# Designing an antibody Fv against citrate lyase acyl carrier protein

The target is the citrate lyase acyl carrier protein of an unclassified Desulfovibrio, and the sequence used may cover just one domain.

Target sequence: MHLSKIGEAGSAERGDILVTVTPAQEAGIQVELTGKPVILKQFGRQIKELIAETAAKSGVQHALISAKDGGALDCTIKARVRAAIQRAV

Starting Fv: VH: QVQLQQSGPELVKPGASVKISCKASGYNFTGYILSWVKQRPGEGPEWIGRILPAPGSASSTGKFKDKATLTADKSSNTAYIHLSSLTSEDSAVYFCARIGPYLAMGYWGQGTTLTVSS VL: DIQMTQSPASLSASVGEAVTITCRLSENVWDEVAWYQQKQGKSPQLLVYRASKLAEGVPSRFSGSGSGTQFSLKINSLQPEDFGTYYCQHYLQPPYTFGGGTKLEIK

Co-folded model of the target and the binder:
């Protein structure tokens, strides 16, 4: 899959996640995650992995993904990642 | 080849403001996080914050929230740090750094020395 | 903020010796640790990322290990160009804090 522009989905509101996908040249999917410290200390790696896995399953190989987590459920995270990718094509 | 070229040294008086630039070349400026790091003489590096050049969004630590403003100009591939209300505690070398590989900081500017002196 | 404590603060060693520098973190960062070398008056240079992966061009005498809250950088068979200051850093989430450093001096 080829990413040609920035794509964004969601919001930083409670129960949501704001996902921004930017094309990158270097191999791999790089995920920066921000949010409430207590949640990120417990679940931050898992959320990063879910974001990266969702993007890879969508066919992305090279991207910078920035996410601001408002406490989203896994299903919301996946939906926002997919939507942001579609908007970056 | 990735290059980060910073503006030259600054000598300023307390209470003034300064803007340090970091001009990027050799890569897609908007595709990578760019961080700013402060290092006082004899001390370790201190992470100030970072900018995502594509959306233009920045964040910094609470310590620097009212001290530093991070911006990027996509048309000139240049990032800036604006430091305000300078005191002698702000005297340091300031570095810009780009991520890669992953979120590790693999590419650094040469540093900009800021001296705040009356 | 995740605190990073490096030890030792300084050490001296002879060319050909092996040294180990450690970094202890206040919280689990999995493998999201980098190590840097800084020569006097120069910018830091990346040595290791993801706890154990060598950056491009870094000699194989450098190795990183660890996960979770404790990490080490080992330098086998020290060379004269290895003296300087070494820093660990985590990048799990902002702020991306650095350790206080380990100054390595050649005897």
């Amino acid at each position: 899959m080829h990413l040609s522009k920035i794509g964004e989905a969601g919001s930083a509101e409670r129960g949501d996640i704001l996902v921004t996908v930017t094309p990158a040249q270097e191999a791999g999917i790089q995920v920066e995650l921000t949010g409430k410290p207590v949640i990120l200390k417990q679940f931050g790696r898992q959320i990063k992995e879910l974001i990266a896995e969702t993007a890879a399953k969508s066919g992305v190989q090279h991207a910078l993904i920035s996410a601001k987590d408002g406490g989203a459920l896994d299903c919301t995270i996946k939906a926002r990642v997919r939507a942001a990718i579609q908007r970056a094509v | 080849q990735v290059q980060l070229q910073q503006s030259g040294p600054e000598l300023v008086k307390p209470g003034a403001s300064v803007k340090i630039s970091c001009k990027a070349s050799g890569y897609n400026f908007t595709g990578y996080i760019l961080s700013w790091v402060k290092q006082r003489p004899g001390e370790g590096p201190e992470w100030i914050g970072r900018i995502l050049p594509a959306p233009g969004s920045a964040s910094s630590t609470g310590k620097f929230k009212d001290k530093a403003t991070l911006t990027a100009d996509k048309s000139s591939n240049t990032a800036y740090i604006h430091l305000s209300s300078l005191t002698s505690e702000d005297s340091a070398v300031y570095f810009c750094a780009r991520i890669g590989p992953y979120l590790a900081m693999g590419y650094w500017g040469q540093g900009t020395t800021l001296t705040v002196s009356s | 903020d995740i605190q990073m404590t490096q030890s030792p603060a300084s050490l001296s060693a002879s060319v050909g010796e092996a040294v180990t520098i450690t970094c202890r973190l206040s919280e689990n960062v999995w493998d999201e640790v980098a190590w840097y070398q800084q020569k006097q008056g120069k910018s830091p240079q990346l040595l290791v990322y993801r706890a154990s992966k060598l950056a491009e061009g870094v000699p194989s005498r450098f190795s990183g290990s660890g996960s979770g809250t404790q990490f080490s950088l080992k330098i086998n068979s020290l060379q004269p160009e290895d003296f300087g200051t070494y820093y660990c850093q985590h990048y799990l989430q902002p702020p991306y804090t650095f350790g206080g450093g380990t100054k390595l001096e050649i005897k």

The site combines a strand surface (including Gln30 to Thr34, Leu64 and Ser66), a helical patch rich in positive charge (including Leu40, Lys41, Arg45 and Lys48) and loop residues at Ile6 and Ala24 to Glu26. Antibody residues carry the prefix H: or L: and are numbered sequentially along each chain, while residues without a prefix belong to the target.

All structures and binding effects here are model predictions and should not be taken for experimental results. Each mutant is made from the best design so far and compared with it.

## CDR-L3 and its neighbours

L:P94E replaces a proline that rests against Thr34 in the starting design. The substitution is expected to reduce affinity greatly, and it is dropped. The model cannot place this mutant reliably, so its contacts are unknown. A plausible cause is repulsion between the new carboxylate and the target's nearby Glu32.

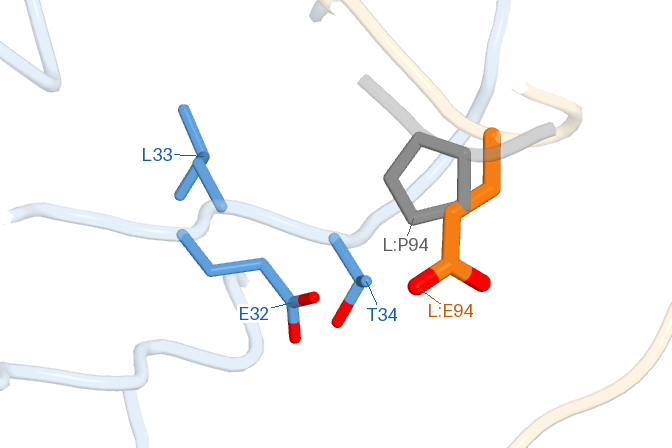
L:P94E laid onto the starting pose near Glu32, Leu33 and Thr34, with the old side chain gray, the new one orange and target residues blue. These views use one predicted model apiece and draw its polar contacts as dashes; a bond that most other predictions lack is treated as absent in the text.

L:W30Y, L:Q93Y and L:P94R together change residues that lie against Arg45, Leu40 and Thr34, respectively. The modelled interaction gets stronger, and this becomes the best design so far. The tyrosines keep their predecessors' partners. L:Arg94 still touches Thr34, forms a salt bridge with Glu32 and makes a backbone-to-backbone hydrogen bond with Leu33. Elsewhere, the salt bridges from H:Arg98 to Glu26 and from L:Glu27 to Lys41 disappear. Removing proline frees a backbone NH, which may allow the bond to Leu33, but the gain cannot be assigned to any one substitution.

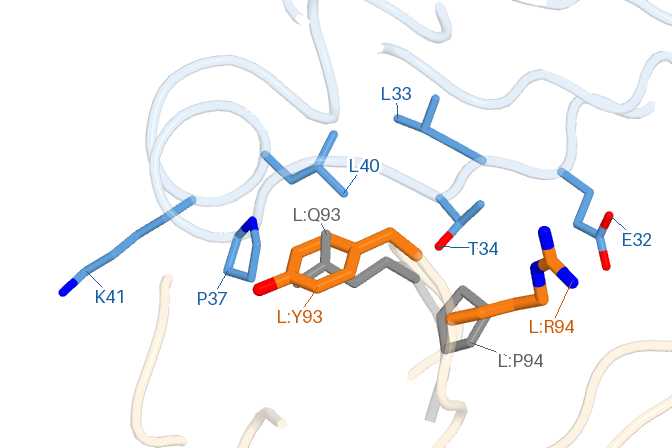
L:P94R and L:Q93Y with Glu32, Leu33, Thr34, Pro37, Leu40 and Lys41.

## CDR-H3 and the region around Gln30

H:P101V alters a proline that only grazes Glu26. Predicted affinity falls, so the proline stays. Valine brushes Glu26 and Gln30, while neighbouring H:Tyr102 loses its backbone hydrogen bond to Glu26 and its close contact with Gln30. The proline probably matters more for shaping the loop than for touching the target.

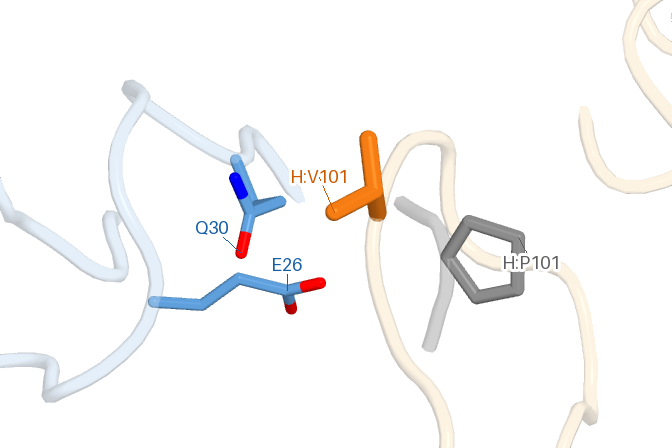
H:P101V beside Glu26 and Gln30.

The next mutant combines H:I33N, H:Y102Q and L:E27Y. H:Ile33 sits against Glu32 and Leu64, and L:Glu27 against Lys41. H:Tyr102 lies on Gln30, hydrogen-bonds to the Val31 backbone and uses its own backbone to bond with Glu26. The modelled interaction gets weaker, and none of these is kept. H:Asn33 hydrogen-bonds to Glu32 but gives up Leu64, H:Gln102 retains only the Gln30 contact, and L:Tyr27 stays against Lys41. Lost hydrophobic contact at Leu64 could contribute, though the effects are not separable.

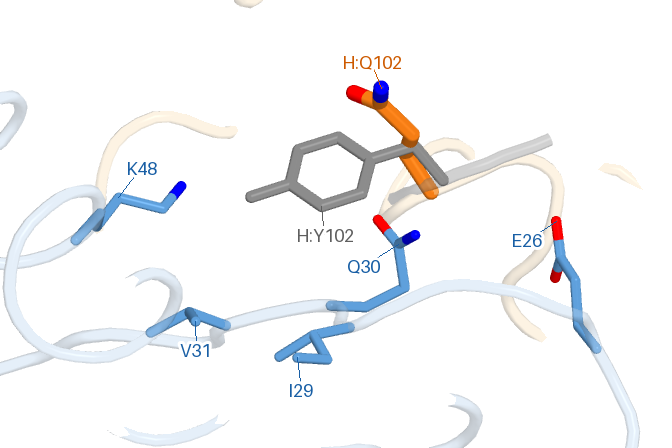
H:Y102Q with Glu26, Ile29, Gln30, Val31 and Lys48.

H:Y102F removes just the hydroxyl from that same tyrosine, with its contacts to Glu26, Gln30 and Val31. This is expected to reduce affinity sharply, and it is discarded. Phenylalanine loses the hydrogen bonds and hardly reaches Gln30. H:Arg98 regains its salt bridge to Glu26, while L:Arg94 trades its backbone bond with Leu33 for a hydrogen bond to Thr34. A wholly nonpolar ring may suit these polar surroundings poorly, and its effect seems to spread across the interface.

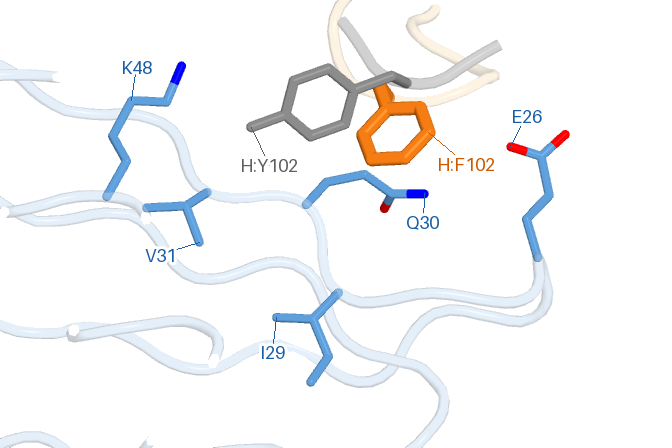
H:Y102F with Glu26, Ile29, Gln30, Val31 and Lys48.

## CDR-L3 and CDR-H1 contacts

H:T30S, H:Y32F and L:L92E are tested together. H:Thr30 lightly touches Thr22 and Pro23, and H:Tyr32 lies against Gln25 and Glu26. L:Leu92 rests on Arg45, with its backbone hydrogen-bonded to Lys48. The modelled interaction gets much weaker, and the set is rejected. No dependable pose emerges, so contacts cannot explain the loss. Glutamate might seem a match for the basic helix, but here it replaces a hydrophobic contact and joins the already acidic L:Asp31 and L:Glu32. Either heavy-chain change could also be responsible.

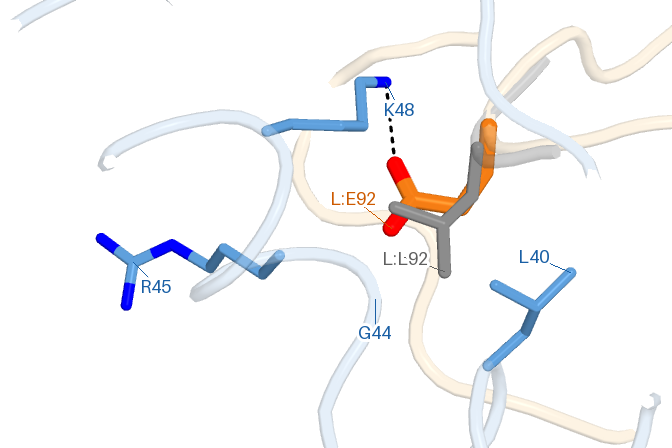
L:L92E with Leu40, Gly44, Arg45 and Lys48.

L:R94T replaces the arginine that touches Glu32 and Thr34, forms a salt bridge with the former and bonds to the Leu33 backbone. The substitution is expected to enhance affinity and is carried forward. Threonine keeps the backbone bond and the contact with Glu32, and it hydrogen-bonds to Thr34. H:Arg50 also settles against Glu32. The salt bridge from position 94 therefore looks dispensable, perhaps because H:Arg50 already pairs with that charge and a short polar side chain fits the strand more neatly.

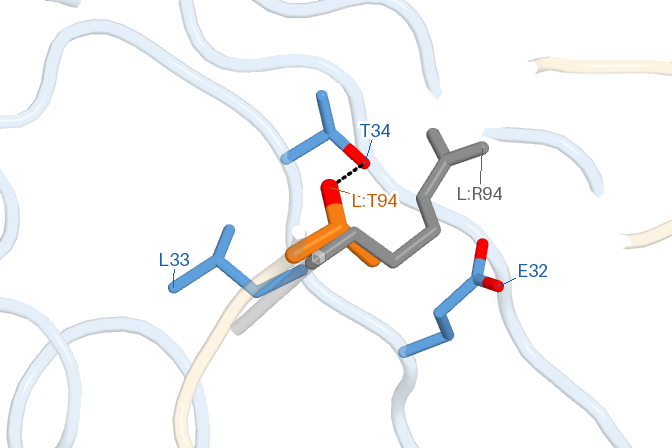
L:R94T beside Glu32, Leu33 and Thr34.

Another mutant carries H:Y32D, H:P55V and L:Y93G. At this stage H:Tyr32 only skims Glu26 and Leu64, H:Pro55 sits on Ile6, and L:Tyr93 covers Leu33 and Leu40. Predicted affinity drops steeply, and all are left behind. H:Val55 keeps the Ile6 contact and H:Asp32 just reaches Leu64. L:Gly93 scarcely touches either leucine, and adjacent L:Leu92 comes away from Arg45. Uncovering the hydrophobic patch is a likely cost, although the glycine is not tested alone.

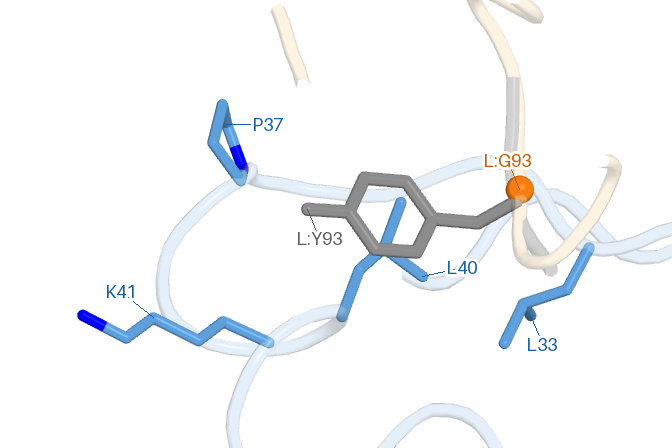
L:Y93G with Leu33, Pro37, Leu40 and Lys41.

## CDR-H2 and the strand surface

H:L52I changes a leucine in light contact with Leu64 and Ser66. The modelled interaction gets weaker, so leucine is retained. Isoleucine makes faint contact with Thr22 and Ser66, H:Asn28 moves against Gln25, and H:Tyr102 loses its close contact with Gln30. The two side chains are equal in size, which suggests that shape matters here, with branching next to the backbone fitting less well.

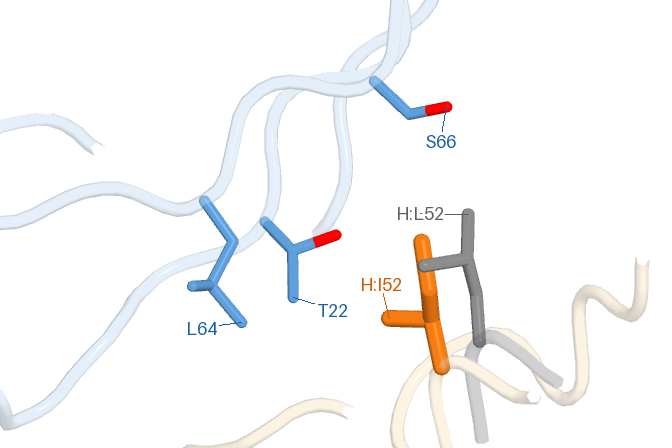
H:L52I near Thr22, Leu64 and Ser66.

H:A54G, L:E32D and L:T94V come as a group. H:Ala54 touches Ile6, L:Glu32 forms salt bridges with Arg45 and Lys48, and L:Thr94 engages the strand from Glu32 to Thr34. The combination is expected to reduce affinity severely and is not adopted. H:Gly54 is left with only a trace of contact with Ile6, and H:Pro55 loses its hold there too. The shorter L:Asp32 pairs with Lys48 but no longer with Arg45. L:Val94 keeps the backbone bond but has no hydroxyl to offer Thr34. Each conservative change removes something specific, and the losses may add up.

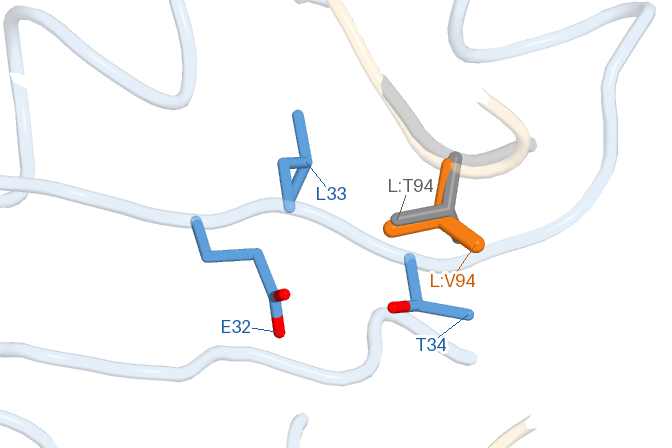
L:T94V beside Glu32, Leu33 and Thr34.

H:Y32N, H:R50Y and H:A54V alter the tyrosine skimming Glu26 and Leu64, the arginine that salt-bridges Glu32 and hydrogen-bonds to Ser66, and the alanine on Ile6. The modelled interaction becomes far weaker, leaving the best design so far unchanged. H:Tyr50 preserves the Glu32 contact and the Ser66 bond, but cannot form the salt bridge. H:Asn32 has no lasting contact, and H:Val54 touches Ile6 while H:Pro55 ceases to. New contacts with Thr20 and Lys68 appear elsewhere. Leaving Glu32 without its charged partner is a plausible cause, though this mutant does not isolate it.

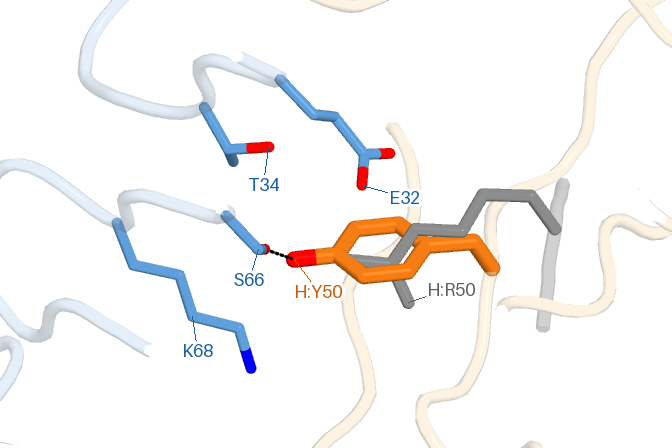
H:R50Y with Glu32, Thr34, Ser66 and Lys68.

## Heavy-chain hydrophobic residues near Glu32 and Leu64

H:L103K replaces a leucine loosely surrounded by Gln30, Val31, Glu32 and Lys48. A large loss of affinity is predicted, and the leucine stays. The model finds no convincing placement for the mutant. Lysine could in principle pair with Glu32, but it may instead bring charge into a sheltered spot near Lys48.

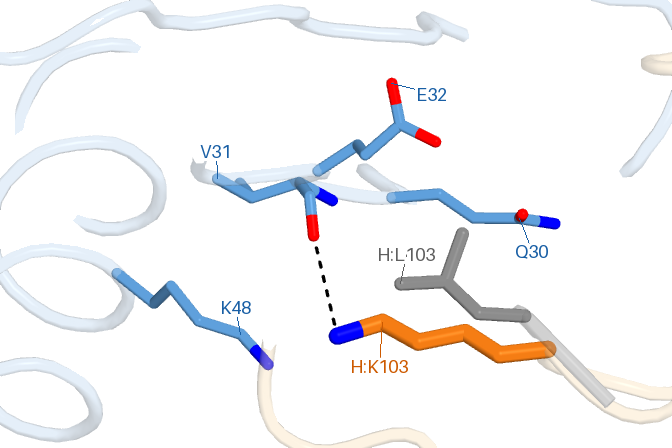
H:L103K with Gln30, Val31, Glu32 and Lys48.

H:L52F returns to the leucine that brushes Leu64 and Ser66. The modelled interaction gets much weaker, and the substitution is dropped. Phenylalanine sits more firmly on both residues, and contacts with Gln25 and Pro37 form elsewhere, yet H:Ile33 loses its contact with Glu32. The ring may crowd its neighbours. Together with the isoleucine result, this suggests a position sensitive to both size and shape.

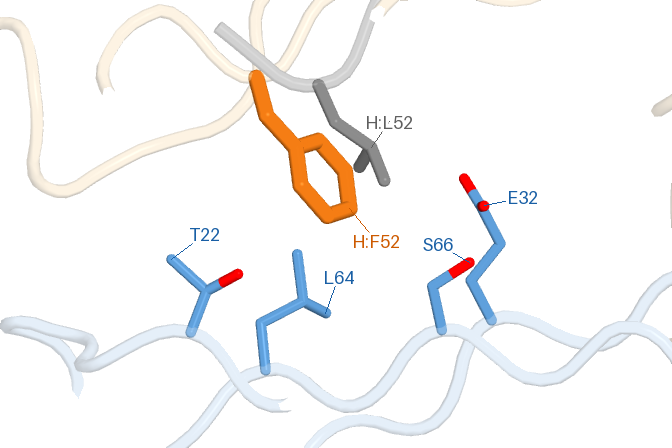
H:L52F with Thr22, Glu32, Leu64 and Ser66.

H:I33W enlarges the residue lying against Glu32 and Leu64. Predicted affinity is essentially unchanged, so isoleucine remains. Tryptophan keeps both partners and extends to Gln30 and Ile65, while H:Leu52 gains contact with Thr22. There is evidently room for a large hydrophobic group in the model, but the added surface brings no clear benefit.

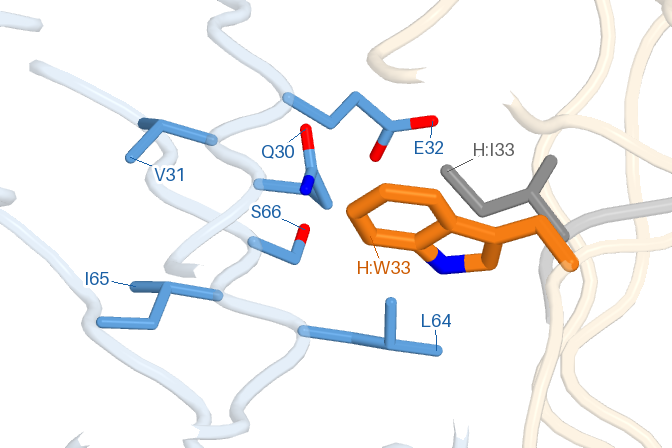
H:I33W with Gln30, Val31, Glu32, Leu64, Ile65 and Ser66.

## Around Gln25 and Gln30

H:Y102D replaces the tyrosine whose only notable contact is now with Gln30. The substitution is expected to enhance affinity, and the mutant becomes the best design so far. Aspartate only grazes Gln30 and gains no new bond, so the contacts do not explain the result. Its charge might benefit from the nearby Lys48 at a distance. Phenylalanine, and glutamine in a combination, were unfavorable in an earlier background, so neither an aromatic ring nor polarity alone accounts for this position.

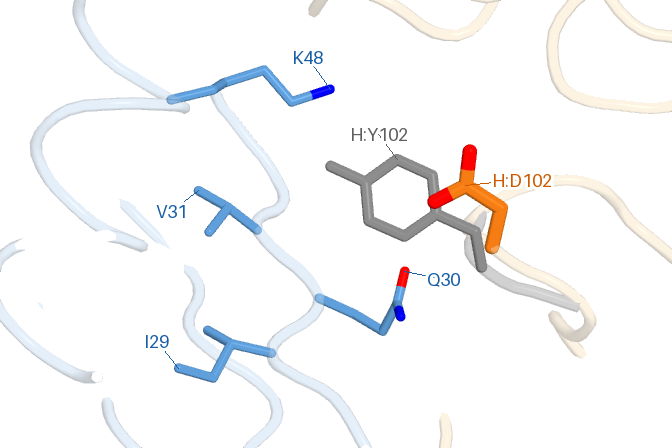
H:Y102D with Ile29, Gln30, Val31 and Lys48.

H:N28T, H:G31S and H:I99N change residues with only marginal contacts: H:Asn28 with Gln25, H:Gly31 with Pro23, Ala24 and Leu64, and H:Ile99 with Leu64. The modelled interaction stays about the same, and they are not kept. H:Thr28 lies against Gln25, H:Ser31 touches Ala24 and hydrogen-bonds to the Gln25 backbone, and both the H:Ser31 backbone and H:Asn99 bond to Gln30. L:Tyr30 gains a hydrogen bond to the Gln42 backbone, while H:Arg50 loses its bond to Ser66. The new polar contacts may do little more than replace bonds to water.

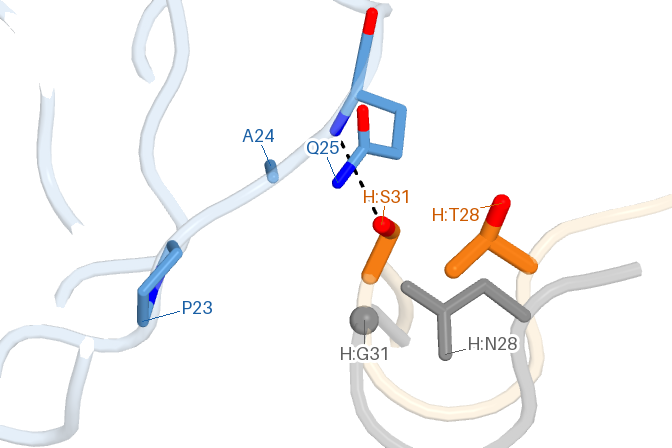
H:G31S and H:N28T beside Pro23, Ala24 and Gln25.

## CDR-L1 and the helix

L:Y30F takes the hydroxyl off the tyrosine lying against Arg45. This is expected to reduce affinity, so tyrosine is kept. Phenylalanine holds the same contact, and L:Glu32 and L:Tyr93 gain contact with Lys48 and Pro37, respectively. No lost bond accounts for the decline. The hydroxyl may simply suit this polar surface, and its bond to Gln42 in the preceding mutant shows that a partner is within reach.

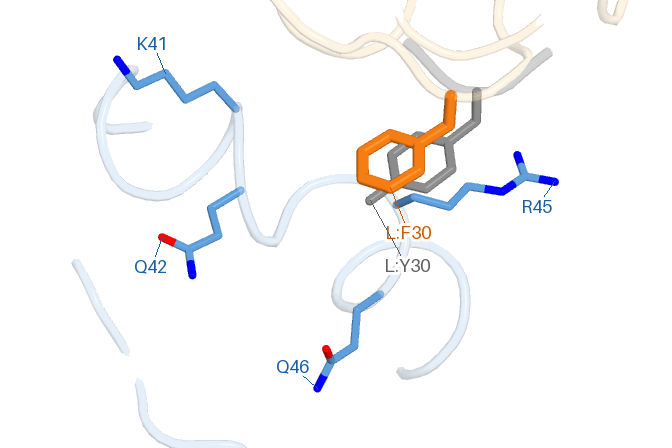
L:Y30F with Lys41, Gln42, Arg45 and Gln46.

## The resulting design

The best design overall differs from the start by H:Y102D, L:W30Y, L:Q93Y and L:P94T. Its modelled interaction is much stronger than that of the starting Fv, and its interface is predicted with confidence.

Final Fv: VH: QVQLQQSGPELVKPGASVKISCKASGYNFTGYILSWVKQRPGEGPEWIGRILPAPGSASSTGKFKDKATLTADKSSNTAYIHLSSLTSEDSAVYFCARIGPDLAMGYWGQGTTLTVSS VL: DIQMTQSPASLSASVGEAVTITCRLSENVYDEVAWYQQKQGKSPQLLVYRASKLAEGVPSRFSGSGSGTQFSLKINSLQPEDFGTYYCQHYLYTPYTFGGGTKLEIK

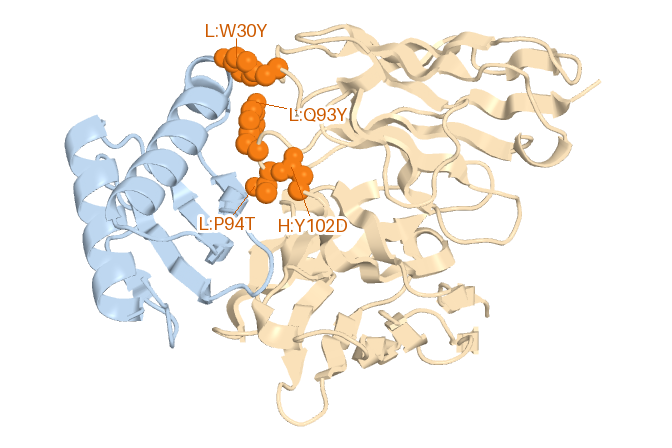
The whole final complex, with the target pale blue, the binder pale orange and side chains that differ from the start as orange spheres.

## What the target wants from a binder

On the strand from Glu32 to Thr34, the predictions favor threonine at L:94, which bonds to both the Leu33 backbone and Thr34, with H:Arg50 supplying the positive charge for Glu32. Hydrophobic residues complete this surface: isoleucine or tryptophan at H:33, and leucine at H:52 and H:103. H:Pro101 appears to support the CDR-H3 loop, and aspartate is preferred at H:102 for reasons that remain unclear.

On the helix, the favored design places L:Tyr30 and L:Leu92 against Arg45, L:Asp31 and L:Glu32 opposite the positive charges, and L:Tyr93 over Leu33 and Leu40. H:Ala54 and H:Pro55 cover Ile6, and H:Tyr32 meets Glu26. Apart from L:Tyr30, the support for these residues comes from their contacts and from combined mutants, so it is less direct.

The predictions argue against glutamate at L:94, lysine at H:103, valine at H:101, isoleucine or phenylalanine at H:52, and swapping tyrosine for phenylalanine at L:30 or H:102. Extra contacts alone are a poor guide, since added bulk at H:33 and added hydrogen bonds around Gln25 and Gln30 leave predicted affinity about where it was.